The surface our binder covers is mostly a set of strands, with a few loops and the edge of a helix. Aromatic and aliphatic side chains lie there among many lysines and arginines. It belongs to a putative RNA polymerase II transcriptional coactivator from Hymenostomatida, and what we have may be just one domain.

Here is the target: MSQSQQKEKTDQSLQKQKKTEKPEIKPKKQSDGSLYFDLDDKKRVSIRKFKGKLYIDVREFYEKDGDMLPGKKGIALTLSNWEQLKGIINNIDDAIVELD

And here is the starting design, a minibinder of 77 residues: MSEKVKIVEEFIEELKNAKDEEEWDSAMMNYEMFFAEEPEYEDVYEFLDENDYSGDPEKRKKFIEKLEKFKEKLENQ

The binder's second helix makes most of the contacts, with help from its first helix and some loop residues. Every structure and outcome here comes from computer prediction, and none from a lab measurement. Each mutant carries one swap or several in the binder, and we compare it with the best design so far, which I call the reference.

We begin with E21I, whose predicted affinity about matches the reference. The binder's Glu21 forms a salt bridge with the target's Lys64. Isoleucine gives up the charge but still lies against that lysine, so nonpolar contact may make up the difference. We keep the starting design.

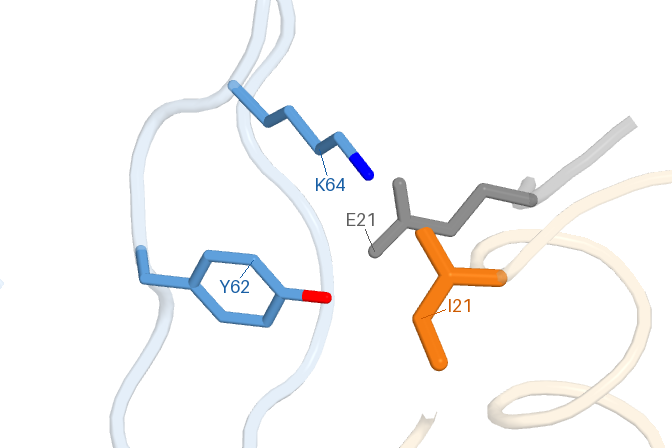
E21I beside the target's Tyr62 and Lys64, with the old side chain in gray, the new one in orange and target residues in blue. In every panel, a dashed line is a polar contact in that particular model; the text goes by what most predictions agree on, which may be fewer bonds.

M29R+S54T is likely on par with the reference. The binder's Met29 rests against the target's Arg48, Arg59 and Pro70. Arginine still reaches the last two, but brings positive charge close to both target arginines. A new hydrogen bond from the binder's Asn30 to Arg48 may offset that, while position 54 only grazes the target's Lys72 either way. Neither swap is kept.

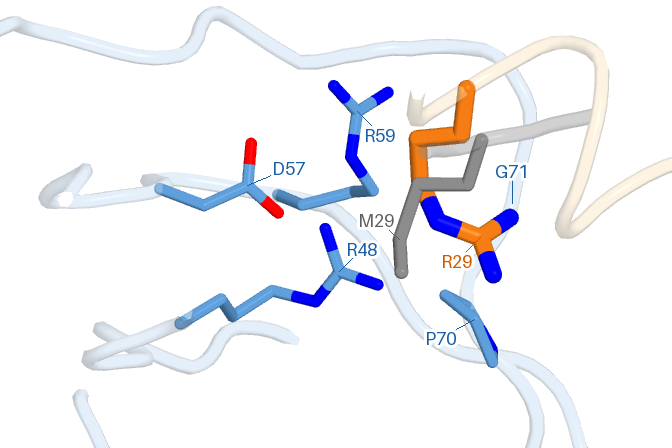
M29R with the target's Arg48, Asp57, Arg59 and Pro70.

Carrying E10L+F34L, the binder is predicted to be impaired in binding. In the reference, its Glu10 pairs with the target's Lys51, and its Phe34 sits against Phe50 and Lys51. The mutant cannot be placed on the target with confidence, so we have no new contacts to read and cannot divide the blame.

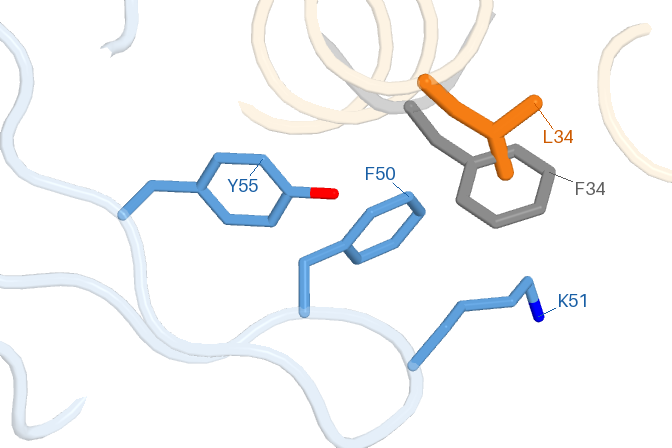
F34L near the target's Phe50, Lys51 and Tyr55.

With D25V, predicted affinity rises sharply. The binder's Asp25 hydrogen-bonds to the target's Tyr62, whereas valine settles against Pro70. The binder's Glu21 also gains contact with the target's Leu69, and Met29 with Asp57. A small hydrophobic side chain presumably suits the proline ring, and it avoids the cost of stripping water from a carboxylate. This mutant becomes the reference.

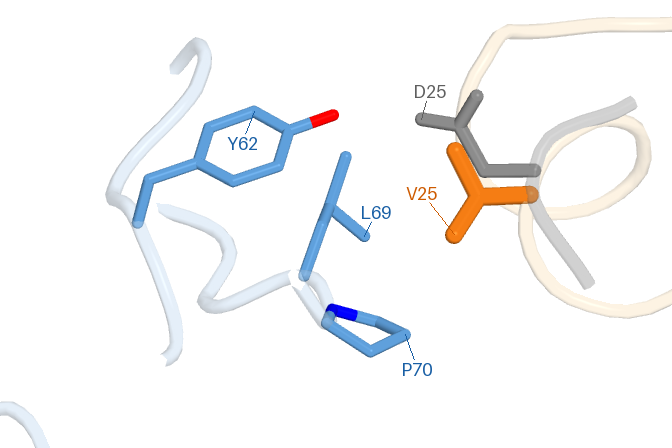
D25V among the target's Tyr62, Leu69 and Pro70.

As a result of E21N+E38L, predicted affinity is lost. The binder's Glu21 now engages the target's Tyr62, Lys64 and Leu69, and asparagine keeps only the leucine. Leu38 merely brushes the target's Lys53, where glutamate makes a salt bridge. New hydrogen bonds from the binder's Ser26 to the target's Asp32 and Arg48 apparently fail to repay the missing ion pairs.

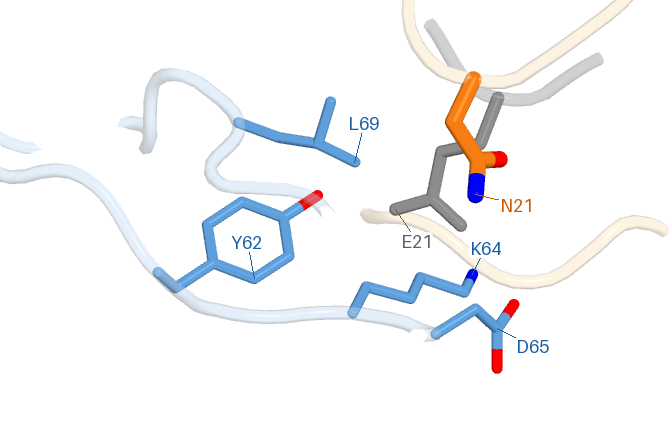
E21N with the target's Tyr62, Lys64 and Leu69.

For E10D+V25A+E37R, computed affinity is greatly decreased. The shorter Asp10 loses the salt bridge to the target's Lys51. Ala25 still meets the target's Pro70, though with less side chain to offer, and Arg37 still meets Thr78 while reversing the charge there. The binder's Met29 also leaves the target's Asp57. Any of these could contribute.

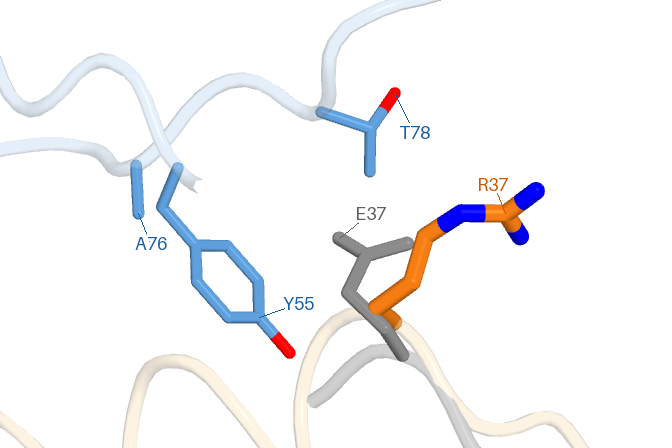
E37R beside the target's Tyr55, Ala76 and Thr78.

E22K+A36E+S54D is likely a better binder than the reference. The binder's Glu22 sits near the target's Asp67, negative against negative. Lysine turns that into a salt bridge and preserves the hydrogen bond to Ser31 and the contact with Leu69. Glu36 finds no lasting partner, and Asp54 only skims the target's Lys72. The charge reversal is the natural explanation, though it is not tested alone. All three swaps enter the reference.

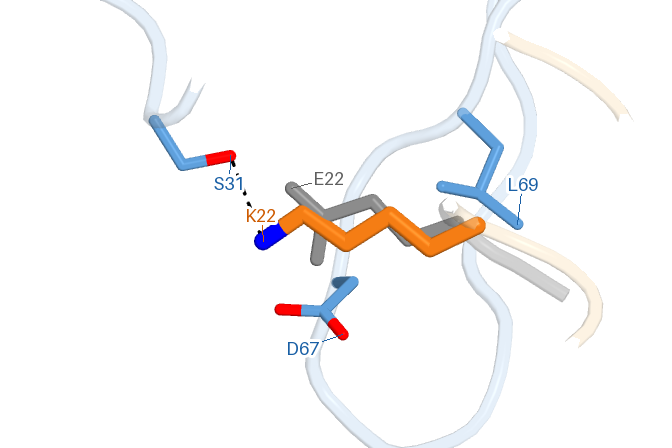
E22K with the target's Ser31, Asp67 and Leu69.

Carrying M33Y+E37F, the binder is expected to bind less well. Tyr33 retains methionine's contacts with the target's Arg48, Tyr55 and Ala76, and adds a hydrogen bond to Asp57. Phe37 extends from the target's Thr78 to Tyr55 and Ala76. But the binder's Met29 loses Arg48, and the target's Lys72 trades the binder's Asp52 for Asp54. Perhaps the rings displace their neighbours; added contact does not guarantee a better fit.

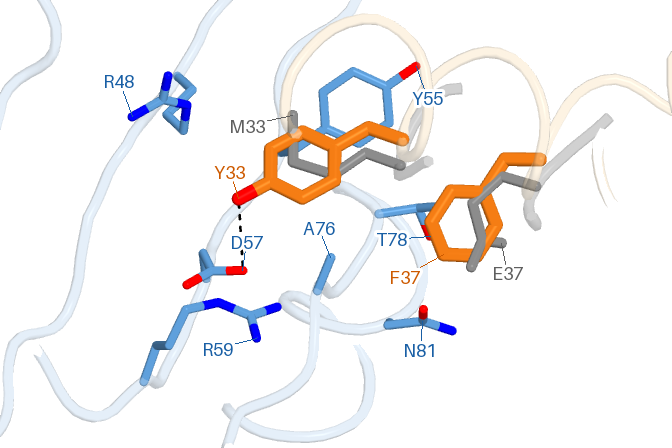
M33Y+E37F near the target's Arg48, Tyr55, Asp57, Ala76 and Thr78.

With I7A, modelled affinity falls. The binder's Ile7 touches the target's Lys51 only lightly, and alanine has no consistent contact. That seems too little to explain the result, so isoleucine may also help hold the binder's helices in place.

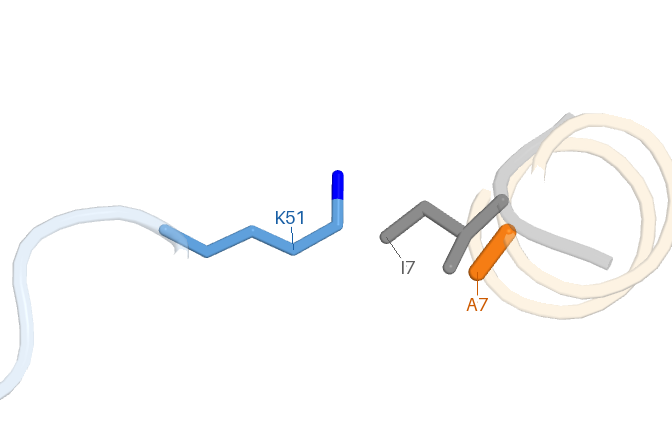
I7A beside the target's Lys51.

As a result of E10L+K22Y, a great deal of predicted affinity is lost. Leu10 cannot form the salt bridge to the target's Lys51. Tyr22 stays on the target's Leu69 and hydrogen-bonds to Asp32, but abandons Ser31 and the salt bridge with Asp67. The binder's Met33 also slips off Arg48. Losing ion pairs at both sites is a plausible cause.

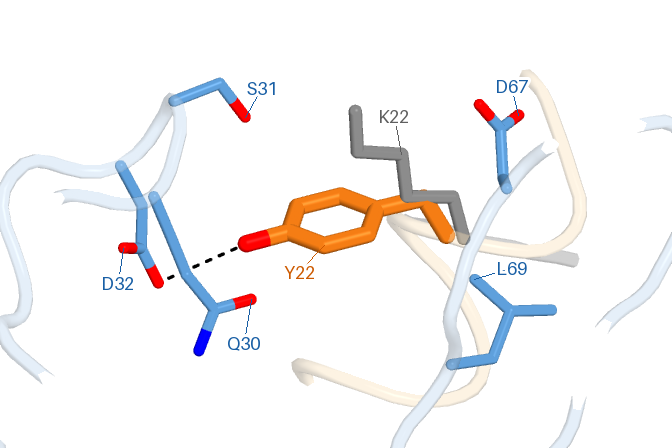
K22Y among the target's Ser31, Asp32, Asp67 and Leu69.

For E21K+F34K, predicted affinity is far below the reference. Lys21 replaces the bonds to the target's Tyr62 and Lys64 with a like charge beside Lys64. Lys34 still lies along the target's Phe50 and Lys51, but puts a charged chain where an aromatic ring fits. Both probably sit badly on this lysine-rich surface.

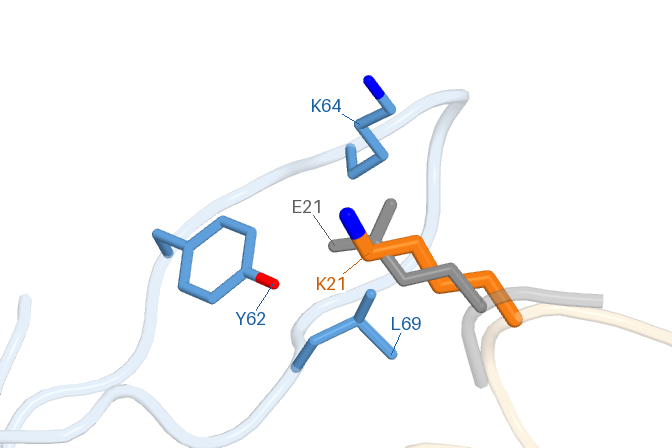
E21K with the target's Tyr62, Lys64 and Leu69.

E21D+M29I is likely a much poorer binder. Asp21 preserves the salt bridge with the target's Lys64 but loses Tyr62 and Leu69. The binder's Met29 spans the target's Arg48, Asp57, Arg59 and Pro70, while the branched isoleucine holds only Arg59. Both swaps shorten a side chain, which suggests that reach matters at one position or both.

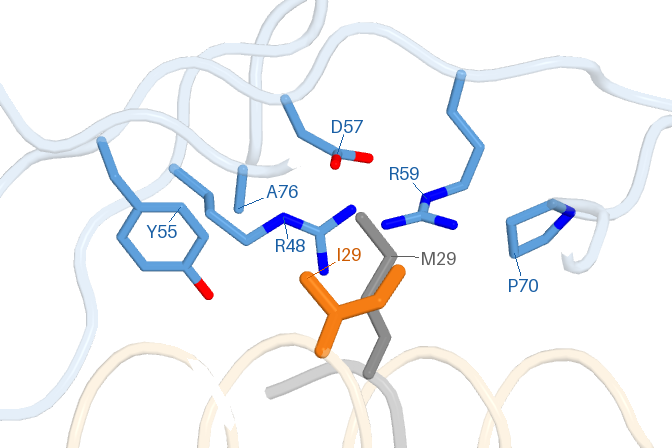
M29I near the target's Arg48, Asp57, Arg59 and Pro70.

Carrying E21R alone, the binder is predicted to be weakened. Arginine lies along the target's Lys64 and Leu69, but the hydrogen bond to Tyr62 goes and the salt bridge becomes a meeting of positive charges. Since isoleucine is tolerated here in the starting design, repulsion may matter more than the missing bridge.

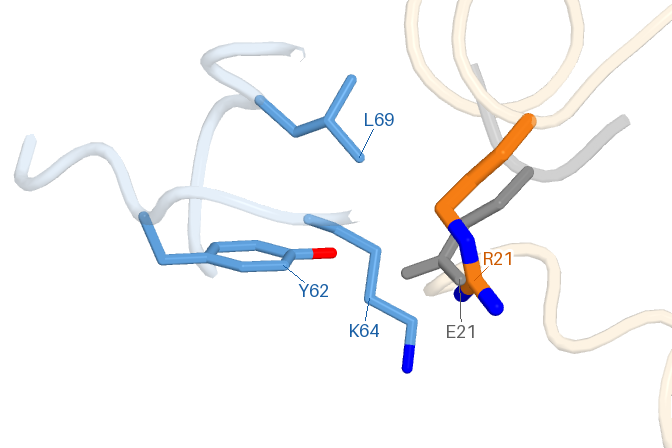
E21R beside the target's Tyr62, Lys64 and Leu69.

With N17S+Y31F, expected affinity drops. Position 17 has no regular partner on the target before or after. The binder's Tyr31 touches the target's Phe50 and Lys51, and phenylalanine keeps only Phe50. The hydroxyl may extend the ring's reach, though we cannot exclude an indirect effect of Ser17.

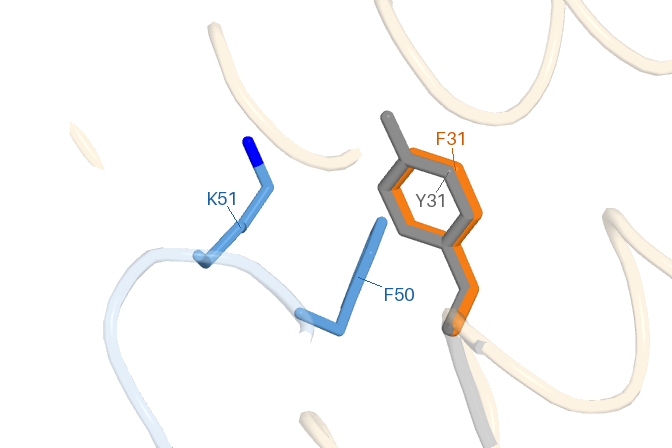
Y31F with the target's Phe50 and Lys51.

As a result of E37N+F47I, predicted affinity is gained. Asn37 keeps glutamate's contact with the target's Thr78, adds Tyr55, and hydrogen-bonds to the backbone of Ala76. An amide can donate a hydrogen bond as a carboxylate cannot, which may help here. The binder's Met33 shifts from the target's Ala76 to Phe50, and its Tyr53 meets Lys72. Position 47, in the third helix, stays off the target but could act through the fold. Both swaps join the reference.

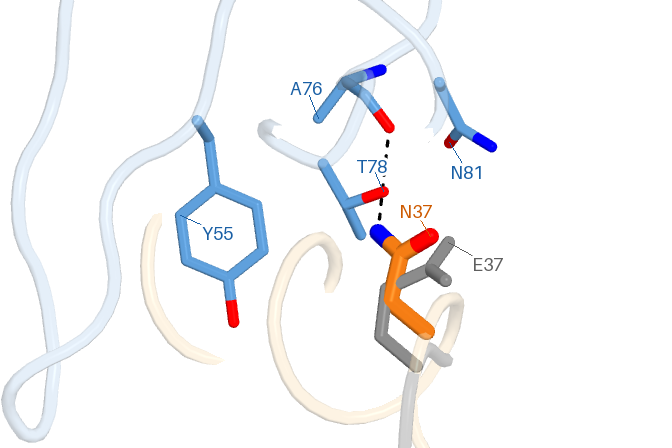
E37N among the target's Tyr55, Ala76 and Thr78.

For E36I+Y53M, computed affinity is decreased. The binder's Glu36 now brushes the target's Ile75 and Ala76, and isoleucine loses even that. The binder's Tyr53 rests against the target's Lys72, whereas methionine only skims Gly71 and Lys72. Met33 also moves from the target's Phe50 back to Ala76. A flat ring may be the better support for that lysine.

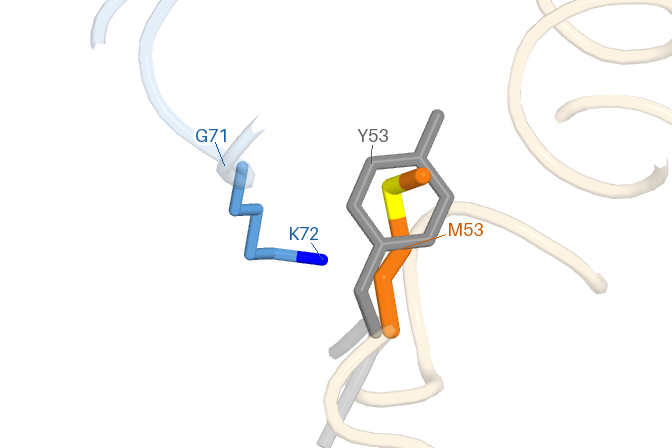
Y53M beside the target's Gly71 and Lys72.

S26M is likely about equal to the reference. The binder's Ser26 has no persistent contact, while methionine reaches the target's Asp32 and Pro70. Met33 regains the target's Ala76, but Glu21 no longer lies against Tyr62. Gains and losses seem to cancel, and the reference stands.

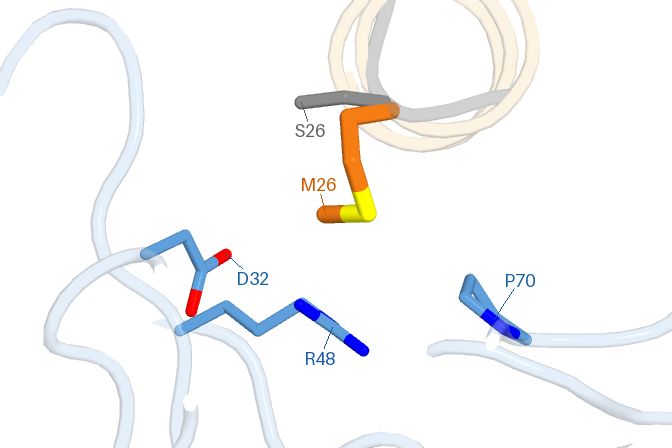
S26M with the target's Asp32, Arg48 and Pro70.

Carrying S26M+D49M, the binder is essentially unchanged in predicted binding. Met26 again finds the target's Pro70, and position 49 stays clear of the target. The binder's Glu21 loosens from the target's Tyr62 and loses its salt bridge to Lys64, and Lys22 fits less closely against Asp67. The contacts do not make clear why this costs so little. These swaps are left behind.

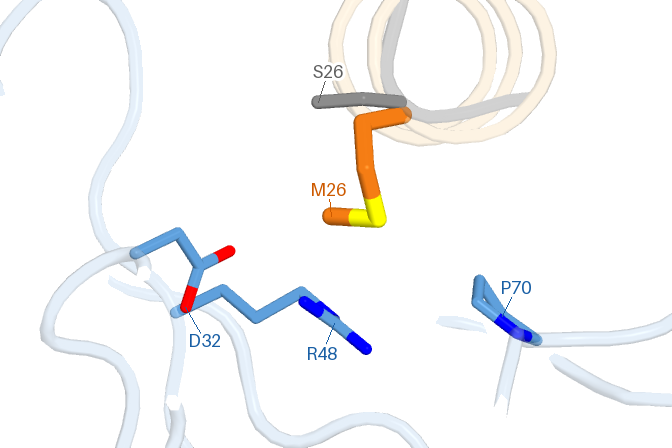
S26M in the double mutant, near the target's Asp32, Arg48 and Pro70.

So the best design overall carries E22K+D25V+A36E+E37N+F47I+S54D. Its interface is modelled with confidence, and it is predicted to bind far better than the start.

Here is its sequence: MSEKVKIVEEFIEELKNAKDEKEWVSAMMNYEMFFENEPEYEDVYEILDENDYDGDPEKRKKFIEKLEKFKEKLENQ

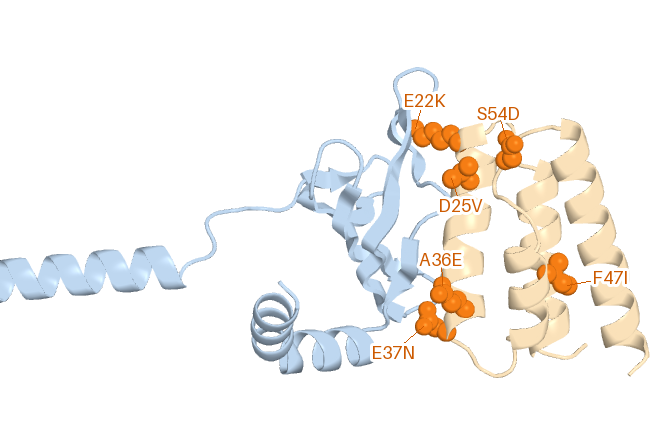
The final complex, with the target in pale blue, the binder in pale orange and the side chains that differ from the start as orange spheres.

What does this target want? The predictions favor a second helix with a largely hydrophobic face. The clearest evidence is for the binder's Val25 against the target's Pro70. Further along, the best design has long side chains, Met29 over the target's Arg48, Arg59 and Pro70, and Met33 over Arg48, Phe50 and Tyr55. The aromatic Tyr31 and Phe34 meet the target's Phe50 and Lys51, with Ile7 alongside, and the small amide of Asn37 reaches the backbone of the target's Ala76.

Around that face, the predictions favor matched charges: the binder's Glu10 for the target's Lys51, Glu21 for Lys64, Glu38 for Lys53, Asp52 for Lys72, and Lys22 for Asp67. The binder's Tyr53 also supports Lys72. Most of these preferences rest on combined swaps or on the modelled contacts alone, so hold them loosely.

The predictions argue against a positive charge at binder position 21 and against trimming Ile7. More tentatively, they discourage replacing Glu10 or Phe34, shortening position 29, and putting rings at 33 and 37 together. Extra contact at position 26 brings no predicted benefit.